# A nanobody against a DUF2442 protein, one mutation at a time

The nanobody covers a mixed surface on its target, a bacterial DUF2442 domain-containing protein. The site runs from strands bearing a cluster of acidic side chains, across a short helix, to a loop rich in alanine and proline, with arginines on the nearby helices. Nothing here has been measured: the structures and the effects on binding are all computed.

Target sequence: MGILALSADERVRDVRVSEDTLMVDLMDGRTISVPLVWYPRLFGGTAKQRSNWKVCAAGYGIHWPDLDEDLSTEGLLRGAPAPARSARRLTIRSRQRRKAR

Starting nanobody: AVQLQASGGGFVQPGGSLRLSCAASGFTFEFYSMGWFRQAPGKEREFVSAIDGLRDRTYYADSVKGRFTISRDNSKNTVYLQMNSLRAEDTATYYCAASTHQGSRALLPEAMEYWGQGTQVTVSS

This is the structural model for those sequences.
């Protein structure tokens, strides 16, 4: 009970995005590394857009304002990639309701 | 054990209203996007509405926009669909679903990780 650093804490500590990899460091010392192609909006962004992230949802979410992308640490830990159909068509919220990209 | 229990369906005449509810358990509700999908006999399941978990953004199919309103109450682990100005074309089994995906990814049936059993909505004079 007195050693909280030895228990899970899935709040985001840091985020790093390379050309092919999203890495998310958690407060408990774990790092989640996932292929960037799982998140087409991140994959299609510039390095500046990818680096412009902020923590949301009391530490349990990451928001990229320039790319309109949100990821939860629970979703990252589950390893649920974007569906194959959506990888091409999930560009922005307003365009998806039509056949536009 | 994840459970999504949809309720509130029924018979209603055209122009009427219904409110669907979906009570969730077995996961951390506030981090999940919640969606409503519908399926009429002989048709593919189609997106109706969704509300994401992280920022409460709402999404609507064009066919229901302006008539349906999605909302969530994280204190009750429940998502709602207020359906107004109902039409015969809205007749279907309505399913609630949950996903850790956020934003426009939460609009696809294949992105949903959990599904409820559905509730029947029938709009007929």
């Amino acid at each position: 009970m007195g050693i909280l650093a030895l228990s899970a804490d899935e709040r985001v500590r840091d985020v790093r995005v390379s050309e092919d990899t999203l890495m998310v460091d958690l407060m408990d010392g774990r790092t989640i590394s996932v292929p960037l192609v799982w998140y087409p909006r991140l994959f299609g962004g510039t390095a500046k857009q990818r680096s412009n992230w902020k923590v949301c949802a009391a530490g349990y979410g990451i928001h990229w304002p320039d790319l309109d992308e949100d990821l939860s640490t629970e979703g990252l830990l589950r390893g649920a990639p974007a569906p194959a159909r959506s990888a091409r068509r999930l560009t922005i919220r307003s365009r998806q309701r039509r056949k536009a990209r | 054990a994840v459970q999504l229990q949809a309720s509130g369906g029924g018979f209603v005449q055209p122009g009427g209203s219904l409110r669907l509810s979906c009570a969730a358990s077995g996961f951390t509700f506030e981090f999940y996007s919640m969606g409503w999908f519908r399926q009429a006999p002989g048709k593919e399941r189609e997106f109706v509405s969704a509300i994401d978990g992280l920022r409460d953004r709402t999404y609507y199919a064009d066919s229901v926009k302006g008539r349906f309103t999605i909302s969530r109450d994280n204190s009750k682990n429940t998502v709602y669909l207020q359906m107004n100005s109902l039409r015969a074309e809205d007749t279907a089994t309505y399913y609630c679903a949950a996903s850790t995906h956020q934003g426009s990814r939460a609009l696809l049936p294949e992105a949903m990780e959990y599904w409820g059993q559905g509730t029947q909505v029938t709009v007929s004079s």

Numbering is sequential along each chain and follows no antibody scheme. In the starting model, the binder's CDR1 meets target Tyr60 and Glu74, and CDR2 lies over the strands around target Asp68 and Asp70. CDR3 spreads from those strands to the target's Arg78 and its Ala80–Pro83 loop.

## Design 1: R57E

R57E appears detrimental to predicted binding. Binder Arg57, in CDR2, forms salt bridges with target Asp68 and Asp70, and with glutamate there the nanobody has no reliable pose. The likely reason is that an acid now faces acids, turning attraction into repulsion.

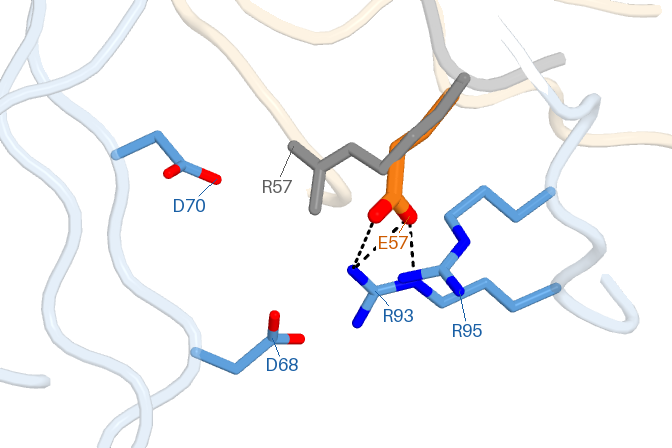
Close-up of R57E, with the old side chain gray, the new one orange, and target Asp68, Asp70, Arg93 and Arg95 blue. Throughout, dashed lines are the polar contacts of just the one model drawn; the text counts only contacts that most of the models share.

## Design 2: L107R

For the L107R variant, we'd expect binding on par with the starting design's. Neither side chain at this CDR3 position keeps a steady hold on the target. Elsewhere, binder His101 gains packing against target Ala82, while binder Arg55 stops packing against target Asp70 and binder Glu110 loses its salt bridge to target Arg85. The mutation is not kept.

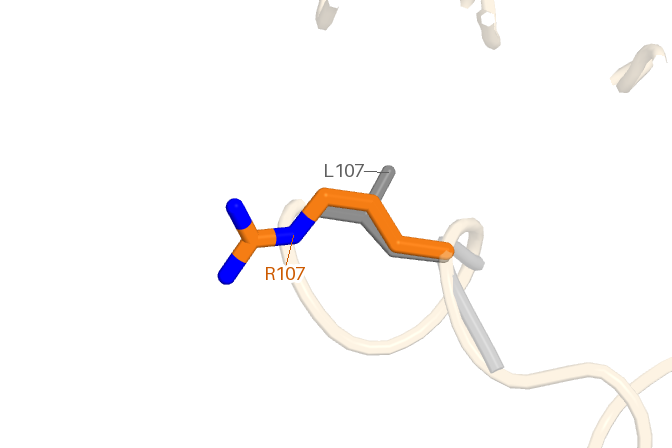
L107R, with the old binder laid onto the new pose and no target residue near enough to draw.

## Design 3: Y114F

The Y114F variant is predicted to bind the target about as well as the start. Removing the hydroxyl from binder Tyr114, at the end of CDR3, removes its hydrogen bond to target Arg78, and phenylalanine makes no lasting contact. That bond seems dispensable, but with nothing gained, tyrosine stays.

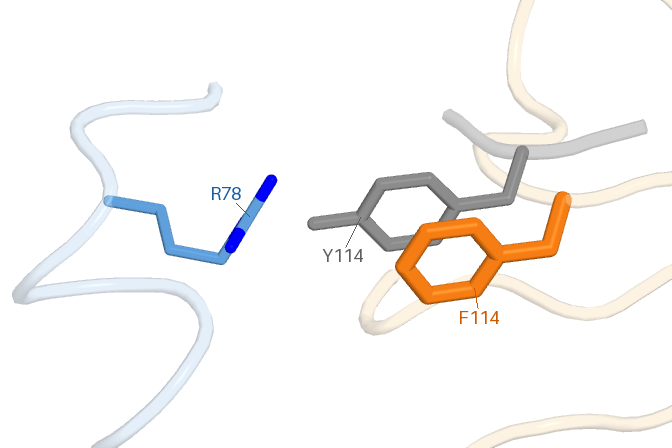
Y114F beside target Arg78.

## Design 4: Q102K

For Q102K, predicted binding to the target is lower. Binder Gln102, in CDR3, rests against target Asp70, so lysine looks complementary, yet the variant cannot be placed with confidence. Perhaps the binder's Arg55 and Arg57, already paired with that aspartate, leave little room for more positive charge.

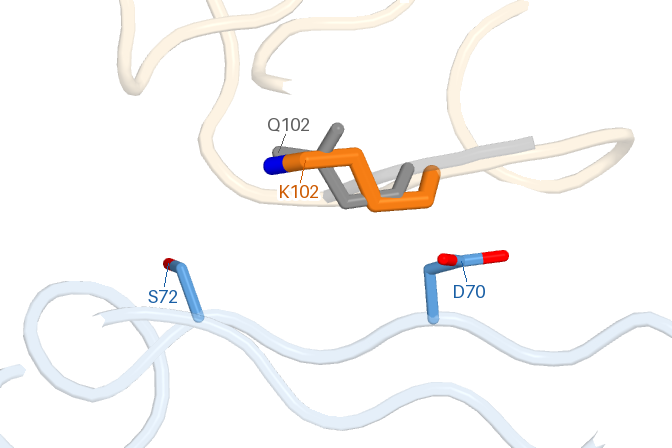
Q102K laid onto the earlier pose, with target Asp70 and Ser72.

## Design 5: E113Y

E113Y appears inconsequential for modelled binding. In CDR3, the salt bridge from binder Glu113 to target Arg78 gives way to a tyrosine lying against target Arg78 and Ala80. Binder Phe31 also picks up target Ala57, while binder His101 loses its hydrogen bond to the backbone of target Pro81. The gains and losses may simply cancel, and glutamate is retained.

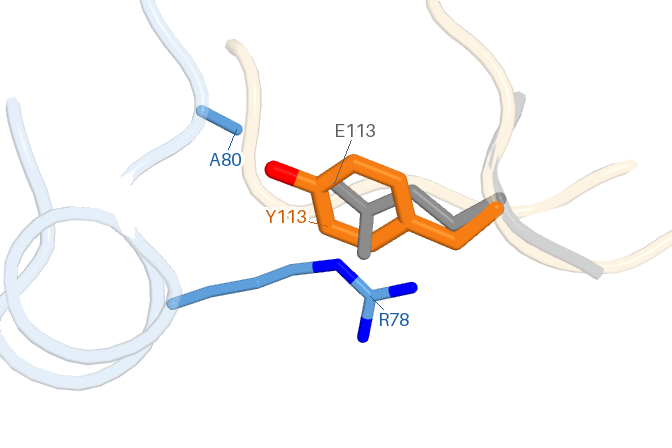
E113Y next to target Arg78 and Ala80.

## Design 6: R55E

For the R55E variant, we'd expect weaker binding than the starting design's. Binder Arg55, in CDR2, leans on target His63 and Asp70 and forms salt bridges with target Asp68 and Asp70. The glutamate variant finds no convincing pose, plausibly because it cannot pair with those acids.

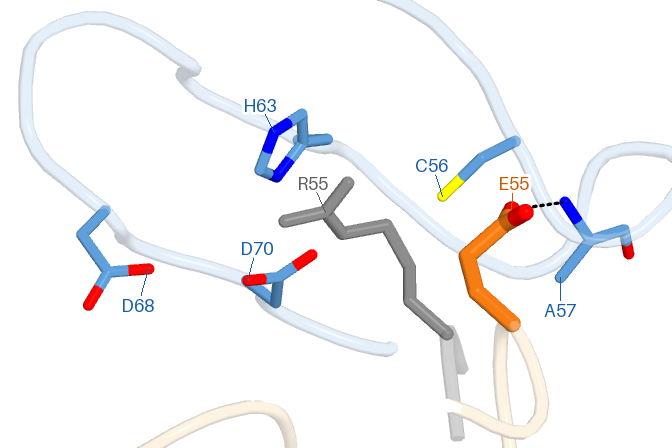
R55E among target residues including His63, Asp68 and Asp70.

## Design 7: L107F

The L107F variant is predicted to bind the target worse. Binder Leu107 has no steady partner on the target, yet phenylalanine leaves the whole pose uncertain. Since arginine is tolerated here, size alone is an unlikely cause, and the contacts do not explain the result.

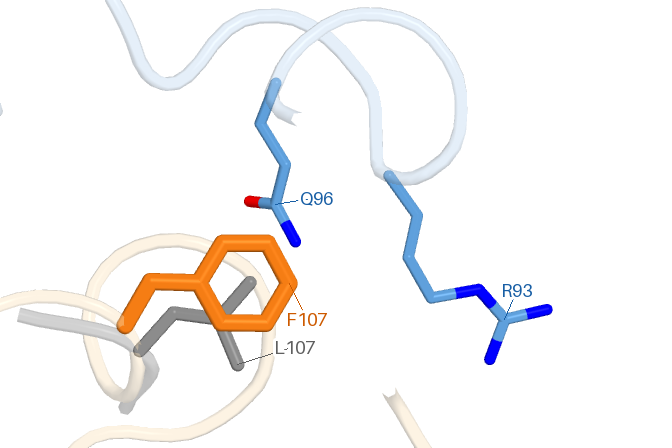
L107F laid onto the earlier pose, with target Arg93 and Gln96.

## Design 8: L54T

For L54T, computed binding is lower. Binder Leu54, in CDR2, sits against Gly61 and Ser72 on the target's strands, and the threonine variant has no well-defined placement. A glycine leaves space above a strand, which leucine probably fills better than the shorter, more polar threonine.

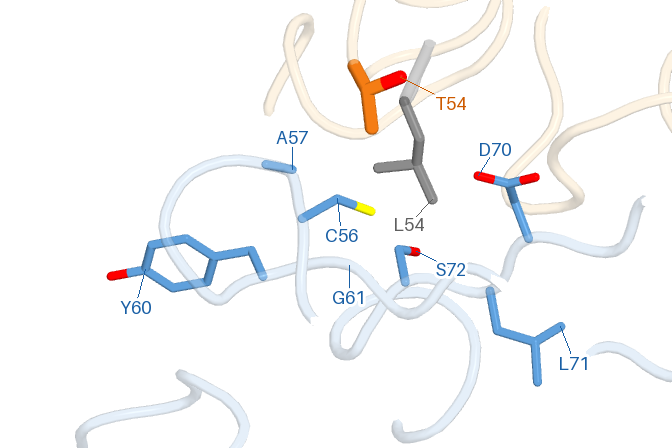
L54T with target residues including Gly61, Asp70, Leu71 and Ser72.

## Design 9: R55S

R55S appears to harm predicted binding. Serine lacks the charge that pairs binder Arg55 with target Asp68 and Asp70, and no dependable pose emerges. A loss with a neutral residue suggests that the arginine contributes something of its own, beyond avoiding repulsion.

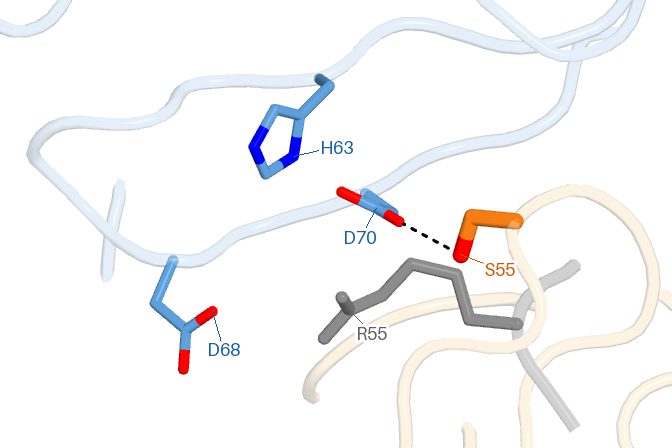
R55S facing target His63, Asp68 and Asp70.

## Design 10: R55H

For the R55H variant, we'd expect binding to be weaker than the start's. Histidine is shorter than arginine and mostly uncharged at neutral pH, so it is probably a poor substitute in the salt bridges to target Asp68 and Asp70. The nanobody's placement is again uncertain.

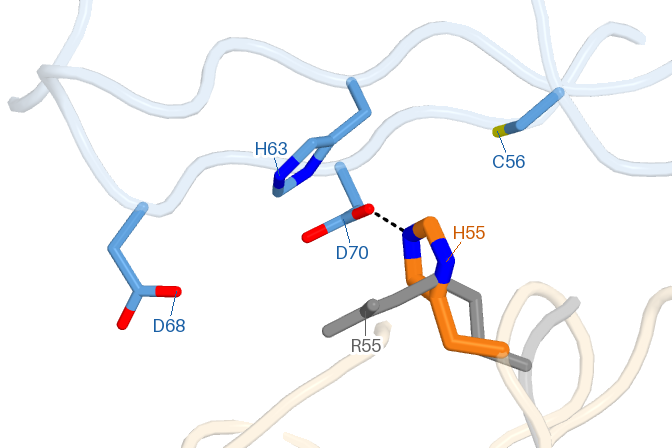
R55H with target Cys56, His63, Asp68 and Asp70.

## Design 11: H101I

The H101I variant is predicted to bind less well. Binder His101, in CDR3, touches target Ala80 and hydrogen-bonds to the backbone of target Pro81, whereas isoleucine yields no trustworthy pose. That bond disappears without penalty in E113Y, so the flat ring's fit against the loop may matter more.

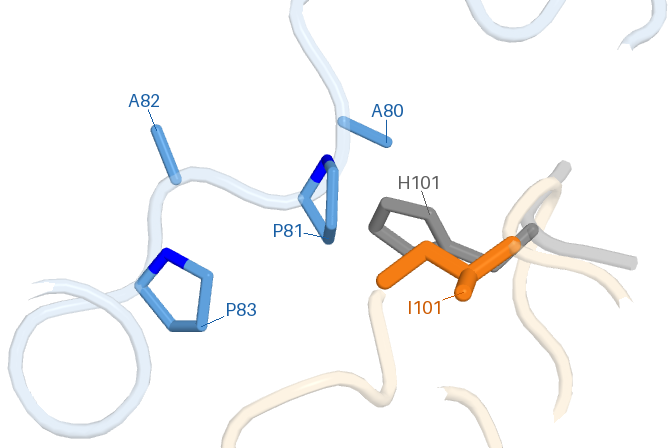
H101I against target Ala80, Pro81, Ala82 and Pro83.

## Design 12: F31L

For F31L, predicted binding to the target is higher. At this CDR1 position, leucine packs against target Tyr60 just as phenylalanine does, while binder Ala111 loses touch with target Pro83. The smaller aliphatic side chain may settle more easily, though the contacts offer no clear explanation. This variant replaces the start as the best design so far.

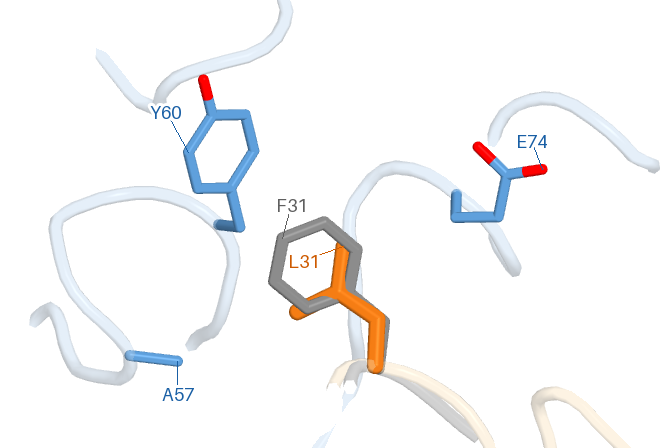
F31L beside target Ala57, Tyr60 and Glu74.

## Design 13: R55V

R55V, added to F31L, appears strongly detrimental to predicted binding. The nanobody can no longer be docked with confidence. Valine is short, branched and nonpolar, and presumably replaces neither the reach of binder Arg55 to target His63 nor its pairing with target Asp68 and Asp70.

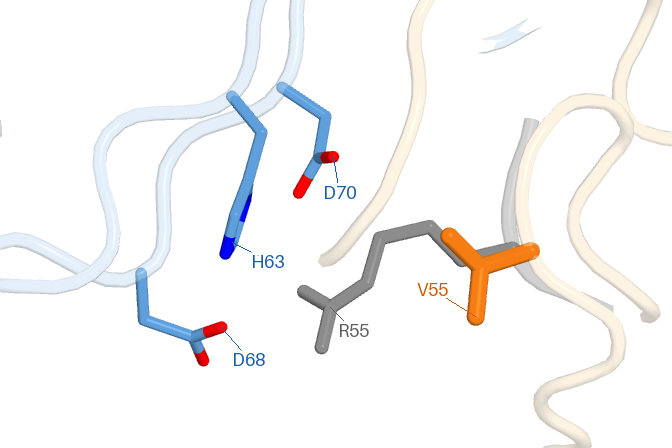
R55V laid onto the earlier pose, with target His63, Asp68 and Asp70.

## Design 14: R105Y

For the R105Y variant, we'd expect stronger binding than for the best design so far. Binder Arg105, in CDR3, forms a salt bridge with target Glu69, hydrogen-bonds to the backbone of target Asp70, and lies against target Ala82 and Pro83. Tyrosine gives up those polar links, keeps the loop packing, and extends it to target Arg41, Ser86 and Leu90. The broader fit apparently outweighs the lost charge pair. R105Y is carried forward with F31L.

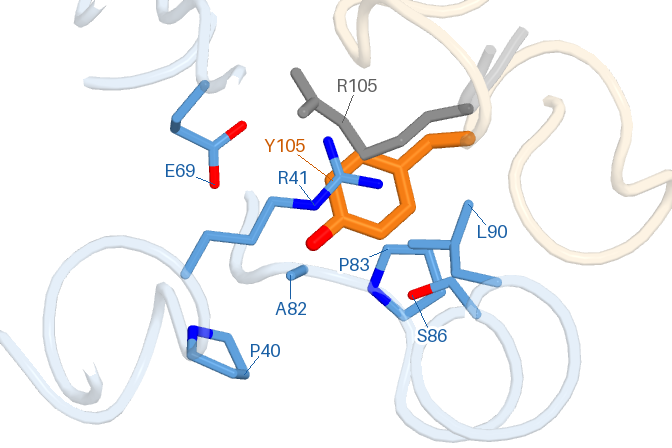
R105Y among target residues including Arg41, Glu69, Ala82, Pro83, Ser86 and Leu90.

## Design 15: L54Y

The L54Y variant is predicted to bind worse than the best design so far. In that design, binder Leu54 nestles among target Ala57, Gly61, Asp70, Leu71 and Ser72. Tyrosine reaches target Cys56 but, of the old partners, keeps only Ala57 and Asp70. A new hydrogen bond from binder Thr28 to target Glu74 does not make up the difference. Together with L54T, this suggests a niche suited to leucine's size and shape.

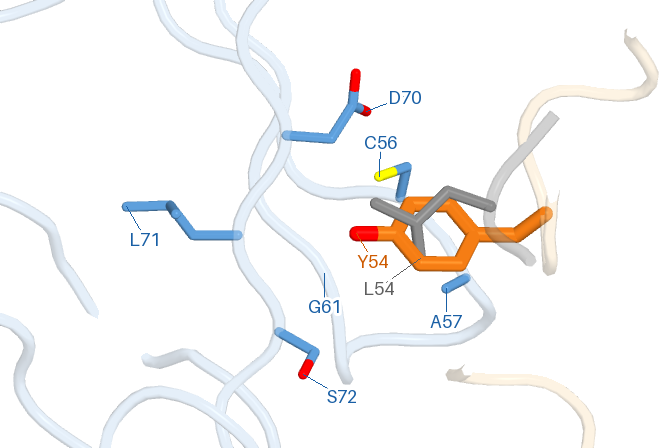
L54Y, with the old binder laid onto the new pose, near target Cys56, Ala57, Gly61, Asp70, Leu71 and Ser72.

## Design 16: Y59Q

For Y59Q, modelled binding is lower. Neither residue at this CDR2 position steadily contacts the target, but in the variant, binder Asp52 comes close to target Asp70. The tyrosine may act indirectly, supporting a loop arrangement that keeps those negative charges apart.

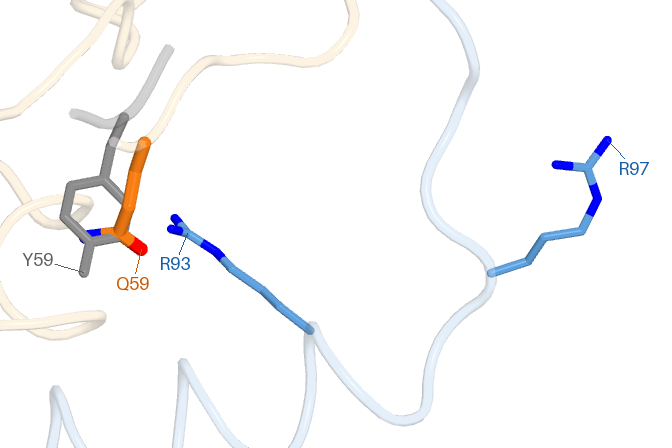
Y59Q with target Arg93 and Arg97.

## Design 17: R55G

R55G appears highly damaging to predicted binding. In the best design so far, binder Arg55 rests on target His63 and forms a salt bridge with target Asp70. Glycine has no side chain for either job and may also loosen CDR2, which would fit the absence of a credible pose.

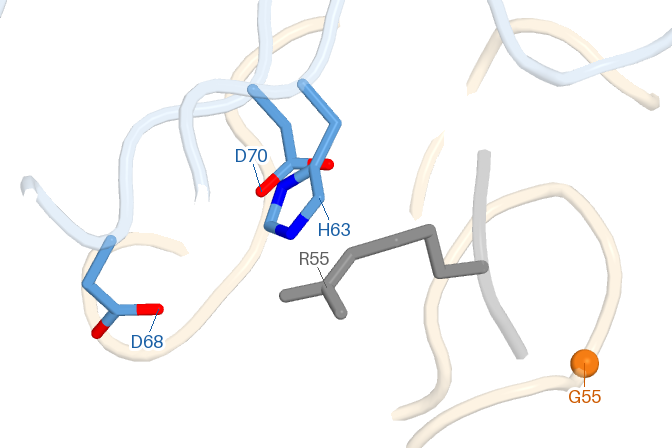
R55G laid onto the earlier pose, with target His63, Asp68 and Asp70.

## Design 18: Y105F

For the Y105F variant, we'd expect weaker binding than for the best design so far. Phenylalanine still covers target Ala82 and Pro83 but loses target Arg41, Ser86 and Leu90. Elsewhere, binder Leu54 parts from target Ala57, binder His101 from target Pro83, and binder Glu110 loses its salt bridge to target Arg85. Only the hydroxyl differs, so it probably helps seat the ring, although no hydrogen bond from it is evident.

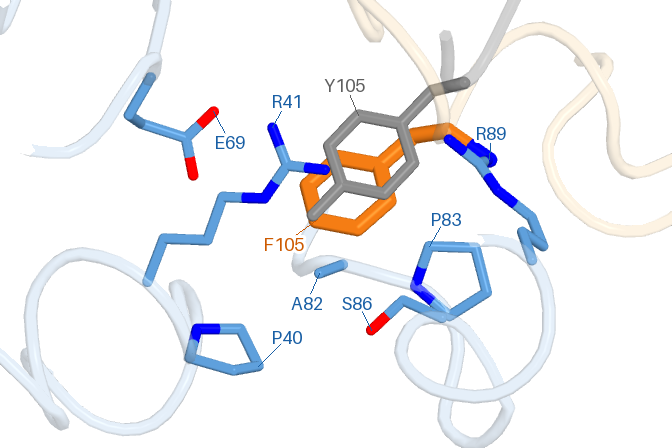
Y105F with target residues including Arg41, Ala82, Pro83 and Ser86.

## Design 19: S104D

The S104D variant is predicted to bind the target better than the best design so far. In CDR3, the hydrogen bond from binder Ser104 to target Arg41 becomes a salt bridge. That pairing seems to outweigh the costs: the new aspartate lies near target Asp68, binder His101 loses its hydrogen bond to target Pro81, and binder Glu110 its salt bridge to target Arg85. The mutation is kept.

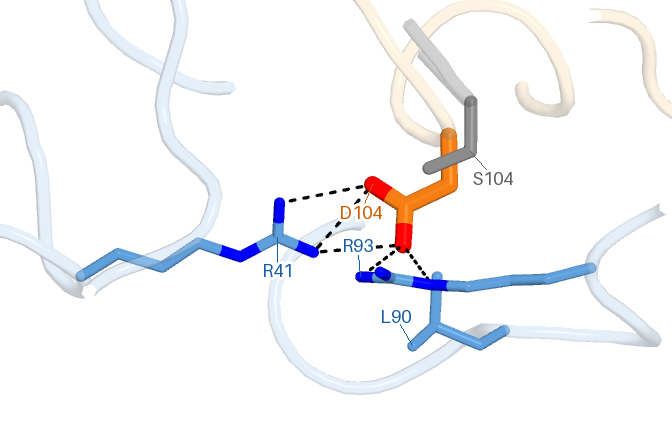
S104D beside target Arg41, Leu90 and Arg93.

## The best design and what this target wants

The best design combines F31L, R105Y and S104D. It is predicted to bind far better than the start, with moderate confidence in the modelled interface.

Final nanobody: AVQLQASGGGFVQPGGSLRLSCAASGFTFELYSMGWFRQAPGKEREFVSAIDGLRDRTYYADSVKGRFTISRDNSKNTVYLQMNSLRAEDTATYYCAASTHQGDYALLPEAMEYWGQGTQVTVSS

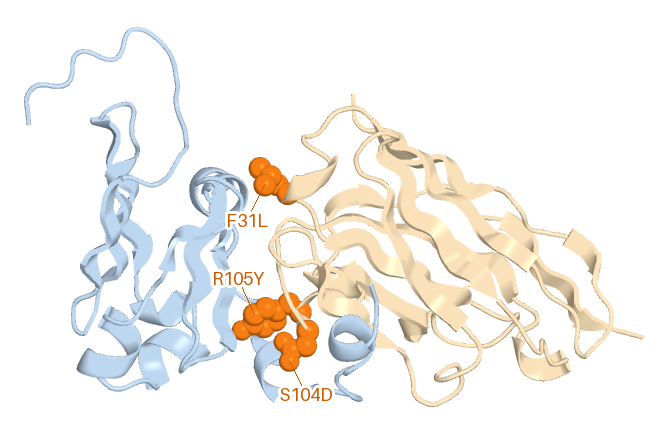
The final complex, with the target pale blue, the binder pale orange, and the F31L, S104D and R105Y side chains as orange spheres.

Over the target's strands, the predictions favor arginines at binder positions 55 and 57, facing the acidic patch of target Asp68 and Asp70. Every replacement tried at these positions lowers predicted binding. Beside them, binder position 54 does better with leucine than with threonine or tyrosine.

In CDR3, the predictions favor aspartate at 104 to pair with target Arg41, tyrosine with its hydroxyl at 105 to span that arginine and the target's alanine–proline loop, and histidine at 101 against the same loop. In CDR1, leucine at 31 is preferred to phenylalanine against target Tyr60.

The binder's polar links to target Arg78 each look expendable. The models argue against lysine at binder position 102, despite the acid nearby. They also disfavor Y59Q and L107F, so a position without a steady target contact is not necessarily free to change.